# Designing a minibinder against a Chitinophaga DUF3347 protein

The surface this binder covers is mostly loop. Two stretches near the C-terminus of the target, a DUF3347 domain-containing protein from Chitinophaga, form a patch of methionines, a phenylalanine, acidic side chains and exposed backbone. A 76-residue minibinder lays its first two helices across it.

Target sequence: MKQWILPAALMALAACGGNAPKQADATKPEDTTATVTTAAAATVSLKNDALNAVLEHYEKLTEALVKGDVSGAKVAAAAIEVGAPAADASGKLAESAKAIGAAADINAQRVAYSSLNDSFIGLVKASGMNSGELHVEFCPMAFDNKGGRWISKSKDIRNPYFGDEMLTCGTVEETVK

Starting binder: GILQDLEMVEYPLDMGSKATGDPEKALAYIKDIIKIIKRILKKIKKTGDKKLKKRAKREVKRAIKRVKQIIKEVLA

Computed backbone of the complex, before any changes:
């Protein structure tokens, strides 16, 4: 069995022994910056800048719920709660984010996440896009067949309501451009 | 419960049968079907409801047959 400490050690040695021109390491996110420049048309940007900030943490929240990660969902929801007042004067987005953080388990988090989506999707649609697109996705079986929605940069379905129990449940219901 | 899982498995079975032209999508649906079937079989072992157990075993056999058909079509 190969012990694989090489990437971390080599990266550190390369940074120390290399010419200072590996400044891309010092200005992380280096590949993200290059990717943004190269793929500007693929970059998702909402006209409402406060929503752009919330979207970043919303994506982390969705991923945590896909994985069943209660702690990760709490961290992401806390960040949304902080950013929500600037994005949503009604207070509903912040209220839903707070409920996710207060939830005792993944199922309670998913219930509150559904409420958060009711607010967030509406705010995204009202804002409109500067660039890129977002996909409203719908799983008809969530919550005893009442259905559940979320919004994603990807058309690939990774269901946050069922996670590993039924990862593929969902279709793209609408695209916001 | 068992009845909920039997209802749940129908979704990826239906979507998988429609996705045979896209092997990666078909595989994703097959993975979900297998997970749900395994979950049903675990619950069958624990239930004392003989009618439900008999129905669930029959529906699992039908689901397995449908998975085999999806795989056959993907490989064709």
């Amino acid at each position: 069995m190969k012990q694989w400490i090489l990437p971390a050690a080599l990266m550190a040695l390369a940074a120390c022994g290399g010419n200072a021109p590996k400044q891309a390491d010092a200005t992380k996110p280096e590949d993200t910056t290059a990717t943004v420049t190269t793929a500007a048309a693929a970059t998702v940007s909402l006209k409402n800048d406060a929503l752009n900030a919330v979207l970043e943490h919303y994506e982390k929240l969705t991923e945590a719920l896909v994985k069943g990660d209660v702690s990760g969902a709490k961290v992401a929801a806390a960040a949304i709660e902080v950013g929500a007042p600037a994005a949503d004067a009604s207070g509903k987005l912040a209220e839903s984010a707070k409920a996710i953080g207060a939830a005792a388990d993944i199922n309670a988090q998913r219930v509150a996440y559904s409420s958060l989506n009711d607010s967030f999707i509406g705010l995204v649609k009202a804002s409109g896009m500067n660039s890129g697109e977002l996909h409203v996705e719908f799983c008809p079986m969530a919550f005893d067949n009442k259905g559940g929605r979320w919004i994603s940069k990807s058309k690939d379905i990774r269901n946050p309501y069922f996670g590993d129990e039924m990862l593929t449940c969902g279709t793209v219901e609408e695209t916001v451009k | 419960g068992i009845l909920q899982d039997l209802e749940m498995v129908e979704y990826p079975l239906d979507m998988g049968s429609k996705a045979t032209g896209d092997p990666e999508k078909a595989l994703a649906y097959i993975k979900d079907i297998i997970k749900i079937i395994k979950r049903i079989l675990k619950k069958i072992k624990k239930t004392g409801d003989k009618k439900l157990k008999k129905r669930a075993k029959r529906e699992v056999k039908r689901a397995i047959k449908r998975v085999k058909q999806i795989i056959k079509e993907v490989l064709a």

All structures and binding effects here come from computer prediction, with no laboratory test behind them.

At the start, the binder's first helix puts M8 against target M141, F162 and M166, and Y11 against target P140, M141 and C169. Its second helix follows the target loop from D164 to T168. Each round makes one or two changes to the best design so far.

## Round 1: E7→P and D32→F

Binder E7 only grazes target M141 and N145. Binder D32 sits against target M166, L167 and T168, hydrogen bonding to the backbone of the last two and to the T168 side chain.

Per the model, the pair probably lowers affinity sharply, and no reliable pose emerges. Phenylalanine cannot make those hydrogen bonds, and proline can distort a helix, so either could be responsible.

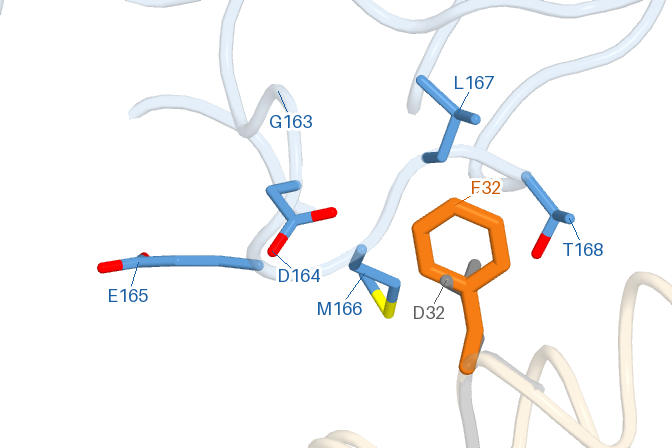
D32→F overlaid on the earlier pose near target M166, L167 and T168, with the old side chain gray, the new one orange and target residues blue. Only one of the repeated predictions is pictured each time, with dashes for its possible hydrogen bonds; some don't hold up in repeat predictions, and the text doesn't count them.

## Round 2: I36→M

Binder I36, on the second helix, rests against target M166.

The variant's predicted affinity comes out behind that of the starting design, and the model cannot place it confidently. Both side chains are hydrophobic, so shape may be the issue: methionine is longer and more flexible than branched isoleucine.

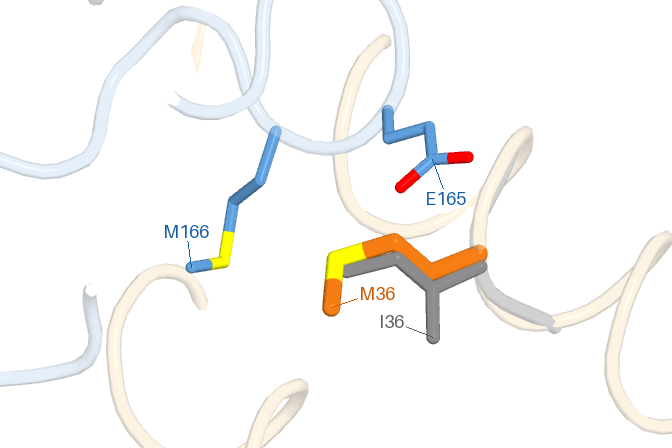
I36→M overlaid on the earlier pose beside target E165 and M166.

## Round 3: A28→K and K35→E

Binder A28 lightly touches target T168, while binder K35 forms a salt bridge with target D164.

The modelled interface is likely much worse, with no dependable pose. Glutamate would turn an attraction to D164 into repulsion, though a long lysine crowding T168 could also contribute.

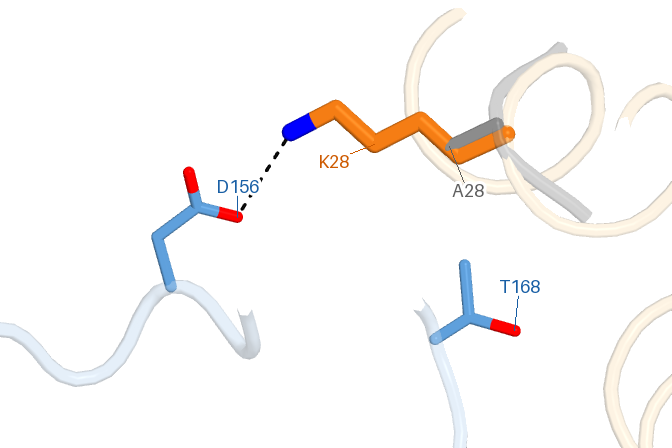
A28→K with target D156 and T168.

## Round 4: E7→I and I36→N

These changes replace binder E7, at the fringe of target M141 and N145, and binder I36, which leans on target M166.

This binder is predicted to underperform the starting design badly and finds no convincing pose. Polar asparagine is probably a poor neighbour for methionine, but its effect cannot be separated from that of E7→I.

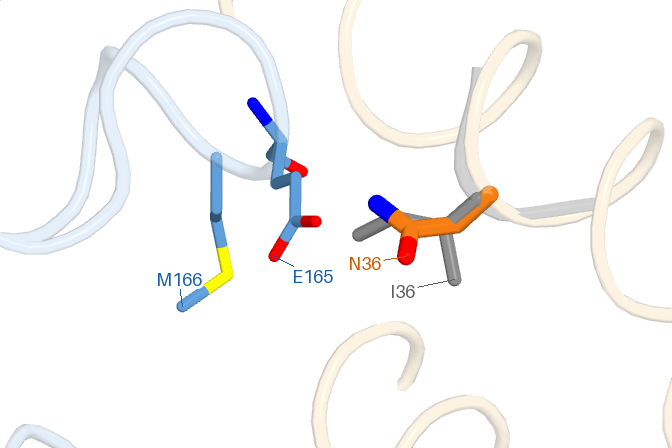
I36→N overlaid on the earlier pose next to target E165 and M166.

## Round 5: D32→E and K35→V

Binder D32 hydrogen bonds to target L167 and T168, and binder K35 pairs with target D164.

The model suggests a steep drop in affinity and leaves the pose uncertain. Glutamate keeps the charge, but its extra carbon may push the carboxylate out of position. Valine, meanwhile, cannot form the salt bridge.

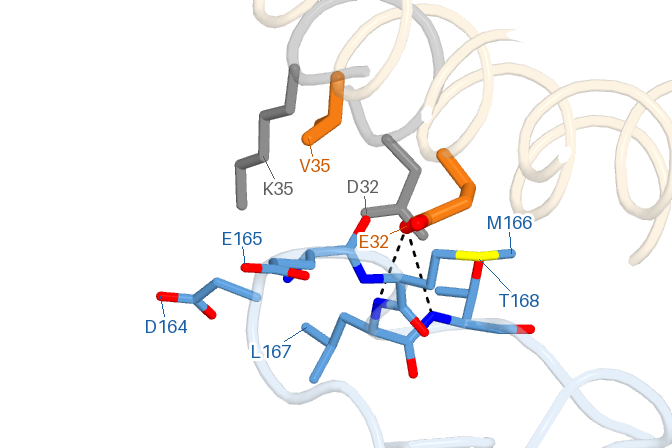
D32→E and K35→V along the target loop from D164 to T168.

## Round 6: P12→L

Binder P12 lies within the first helix and makes only glancing contact with target M166 and T168.

In predicted affinity, the variant comes out far ahead, and it becomes the best design so far. L12 packs against M166. Elsewhere, binder M15 now meets target T171, and binder K35 adds a hydrogen bond to the backbone of target D164. Leucine offers more hydrophobic surface and restores the backbone NH that proline lacks, so it may both fill space and let the helix seat better.

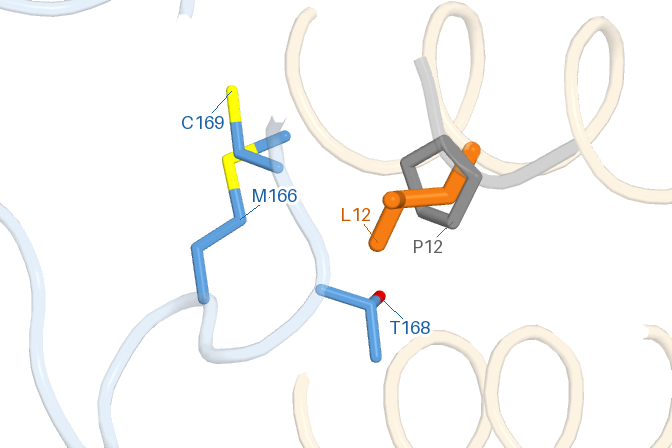
P12→L near target M166, T168 and C169, with the old binder overlaid on the new pose.

## Round 7: E7→I and D32→G

With L12 in place, binder E7 hydrogen bonds to target N145. Binder D32 still holds target L167 and T168.

The computed interface is likely far poorer than that of the best design so far, and no pose is trustworthy. Neither new side chain can hydrogen bond, and glycine may also loosen the second helix.

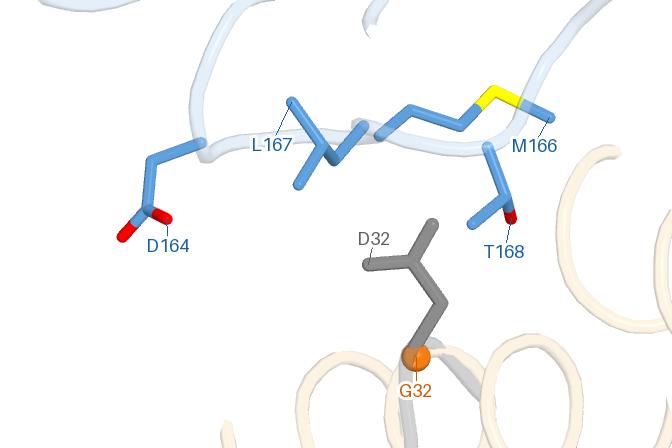
D32→G overlaid on the earlier pose by target M166, L167 and T168.

## Round 8: R39→W

Binder R39 donates a hydrogen bond to the backbone of target E165.

This binder roughly matches the best design so far in predicted binding. It adopts a different pose, with W39 against target M141, F162 and M166. New hydrophobic contact may offset what the rearrangement gives up. With no clear gain, R39 stays.

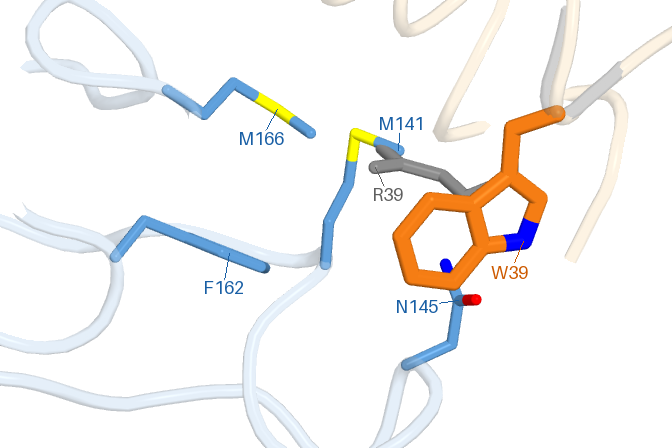
R39→W with target M141, F162 and M166, the old binder overlaid on the new pose.

## Round 9: Q4→F and T47→E

Binder Q4, early in the first helix, just brushes target D144. Binder T47 is in a loop and has no consistent target contact.

Per the model, the pair probably boosts affinity, and both changes are carried forward. F4 packs against target M141 and F162, while E47 also lacks steady contact. An aromatic ring suits that hydrophobic pair, making F4 the likelier contributor, although this round does not separate the two changes.

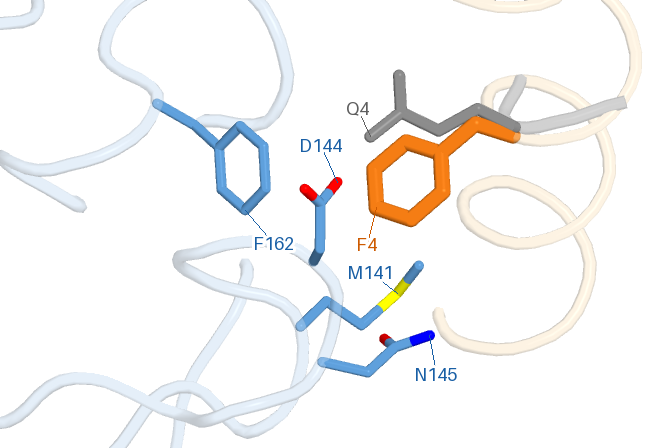
Q4→F among target M141, D144, N145 and F162.

## Round 10: D32→Y

Binder D32 is changed on its own here, from its seat against target M166, L167 and T168.

Predicted affinity comes out far behind that of the best design so far, with no credible pose. A small carboxylate suits a loop that presents backbone NH groups and a threonine hydroxyl. Tyrosine is probably too bulky and cannot reproduce those bonds, which is consistent with every other replacement tried here.

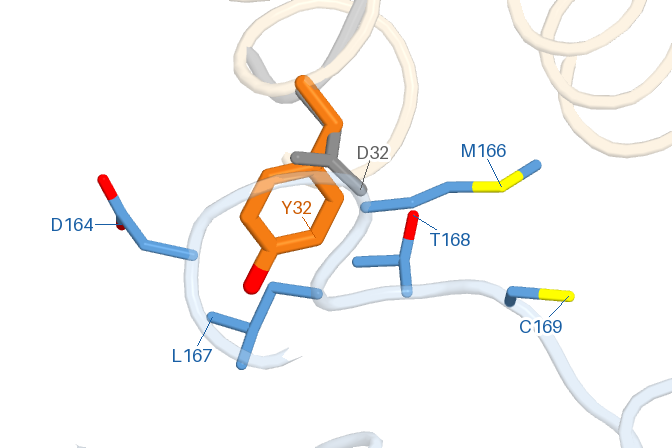
D32→Y overlaid on the earlier pose against target M166, L167 and T168.

## Round 11: F4→L

Binder F4 lies against both target M141 and F162.

The predicted interface is likely worse with leucine. The pose shifts, and L4 only skims M141. Since E47 is still present, this isolates a contribution from F4. Hydrophobicity alone seems insufficient, and the ring's reach and flat face probably matter.

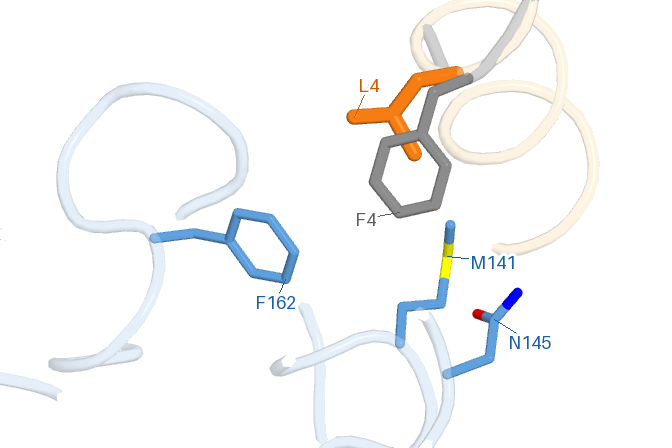
F4→L beside target M141, N145 and F162.

## Round 12: L12→V and D32→Y

In the best design so far, binder L12 contacts target M166 and T168, and binder D32 bonds to the same loop.

This binder is expected to underperform by a wide margin, and its placement is unresolved. D32→Y already has a similar effect alone, so we learn little about the shorter valine at position 12.

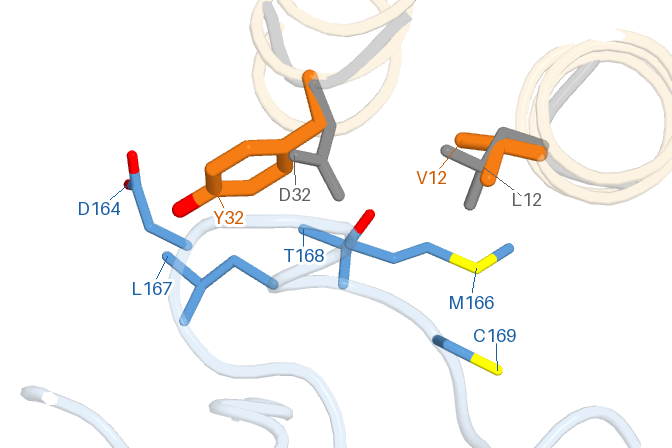
L12→V and D32→Y overlaid on the earlier pose near target M166, L167 and T168.

## Round 13: F4→Q and L12→G

Binder F4 covers target M141 and F162, and binder L12 covers target M166 and T168.

The model points to a large loss of affinity. The pose moves, Q4 hardly touches M141 and F162, and G12 hardly touches M166. Binder M15 also loses target T171. Removing two hydrophobic supports probably unseats the first helix, though their individual shares are unknown.

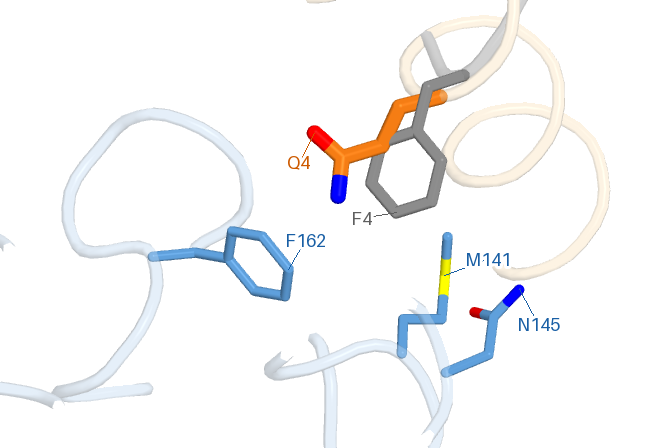
F4→Q with target M141, N145 and F162.

## Round 14: M15→D and K35→V

Binder M15 rests on target T171, in a strand. Binder K35 holds target D164 through both a salt bridge and a backbone hydrogen bond.

The variant's computed affinity comes out far behind. D15 makes no lasting contact, and V35 only brushes D164. Both replacements are shorter and chemically unlike the originals, so the loss could come from either site or both.

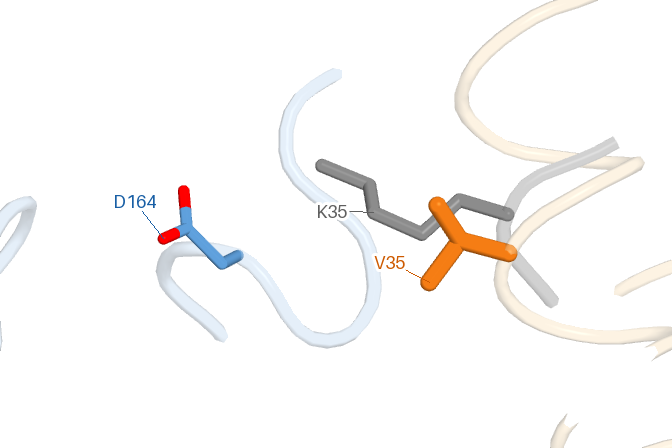
K35→V opposite target D164.

## Round 15: F4→M and M8→V

Binder F4 and M8 share target M141 and F162, and M8 also reaches target M166.

The modelled interface is likely much weaker, and the model settles on no pose. Both positions remain hydrophobic, but losing the ring and shortening residue 8 may leave this patch poorly filled.

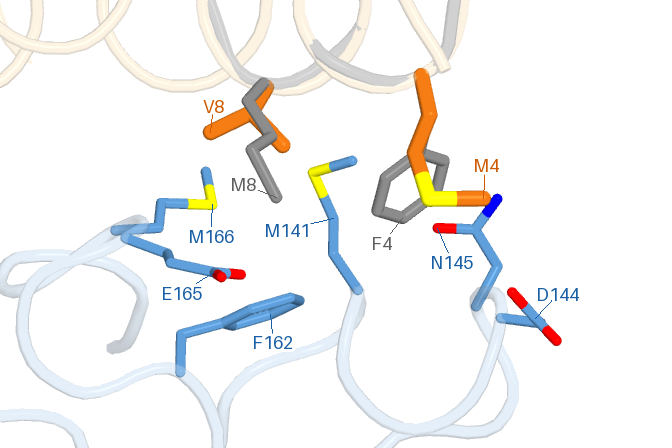
F4→M and M8→V overlaid on the earlier pose around target M141, F162 and M166.

## Round 16: M8→W and M15→I

Binder M8 nestles among target M141, F162 and M166, while binder M15 meets target T171.

This binder is predicted to fall far short of the best design so far, without a reliable pose. Tryptophan may be too large for a space that flexible methionine fits, and isoleucine may not reach T171. Neither change is tested alone.

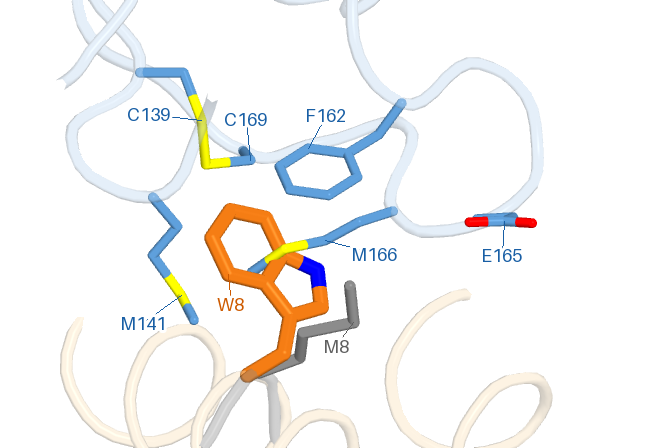
M8→W overlaid on the earlier pose among target M141, F162 and M166.

## The final design

The best design overall is the one from round 9, carrying Q4→F, P12→L and T47→E. It is predicted to bind far better than the starting design, and its modelled interface is confident.

Final binder: GILFDLEMVEYLLDMGSKATGDPEKALAYIKDIIKIIKRILKKIKKEGDKKLKKRAKREVKRAIKRVKQIIKEVLA

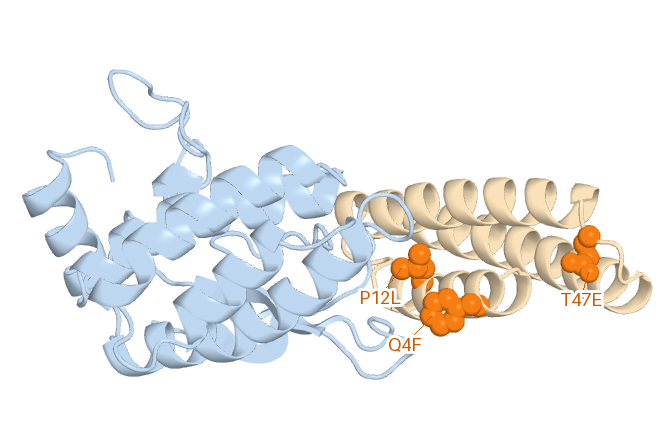
The whole final complex, with the target pale blue, the binder pale orange and the side chains that differ from the start as orange spheres.

## What this target wants from a binder

The predictions favor a well-fitted hydrophobic face on the binder's first helix. That means an aromatic ring at position 4 for target M141 and F162, flexible methionine at 8 for those two and M166, and leucine at 12 for target M166 and T168. Binder M15 extends the face to target T171, though the evidence for both binder methionines comes only from paired changes. Binder Y11 and Y29 also make contacts but are never varied.

On the second helix, the predictions favor aspartate at 32, hydrogen bonded to target L167 and T168, and lysine at 35 facing target D164. The case for K35 also rests on paired changes. Isoleucine is preferred to methionine at 36, although it is not among the final design's steady contacts. Position 39 accepts tryptophan, but with a different pose and no predicted gain.

The modelled results argue against replacing D32, removing the positive charge at 35, putting proline or glycine in the contacting helices, or assuming that one hydrophobic side chain can stand in for another.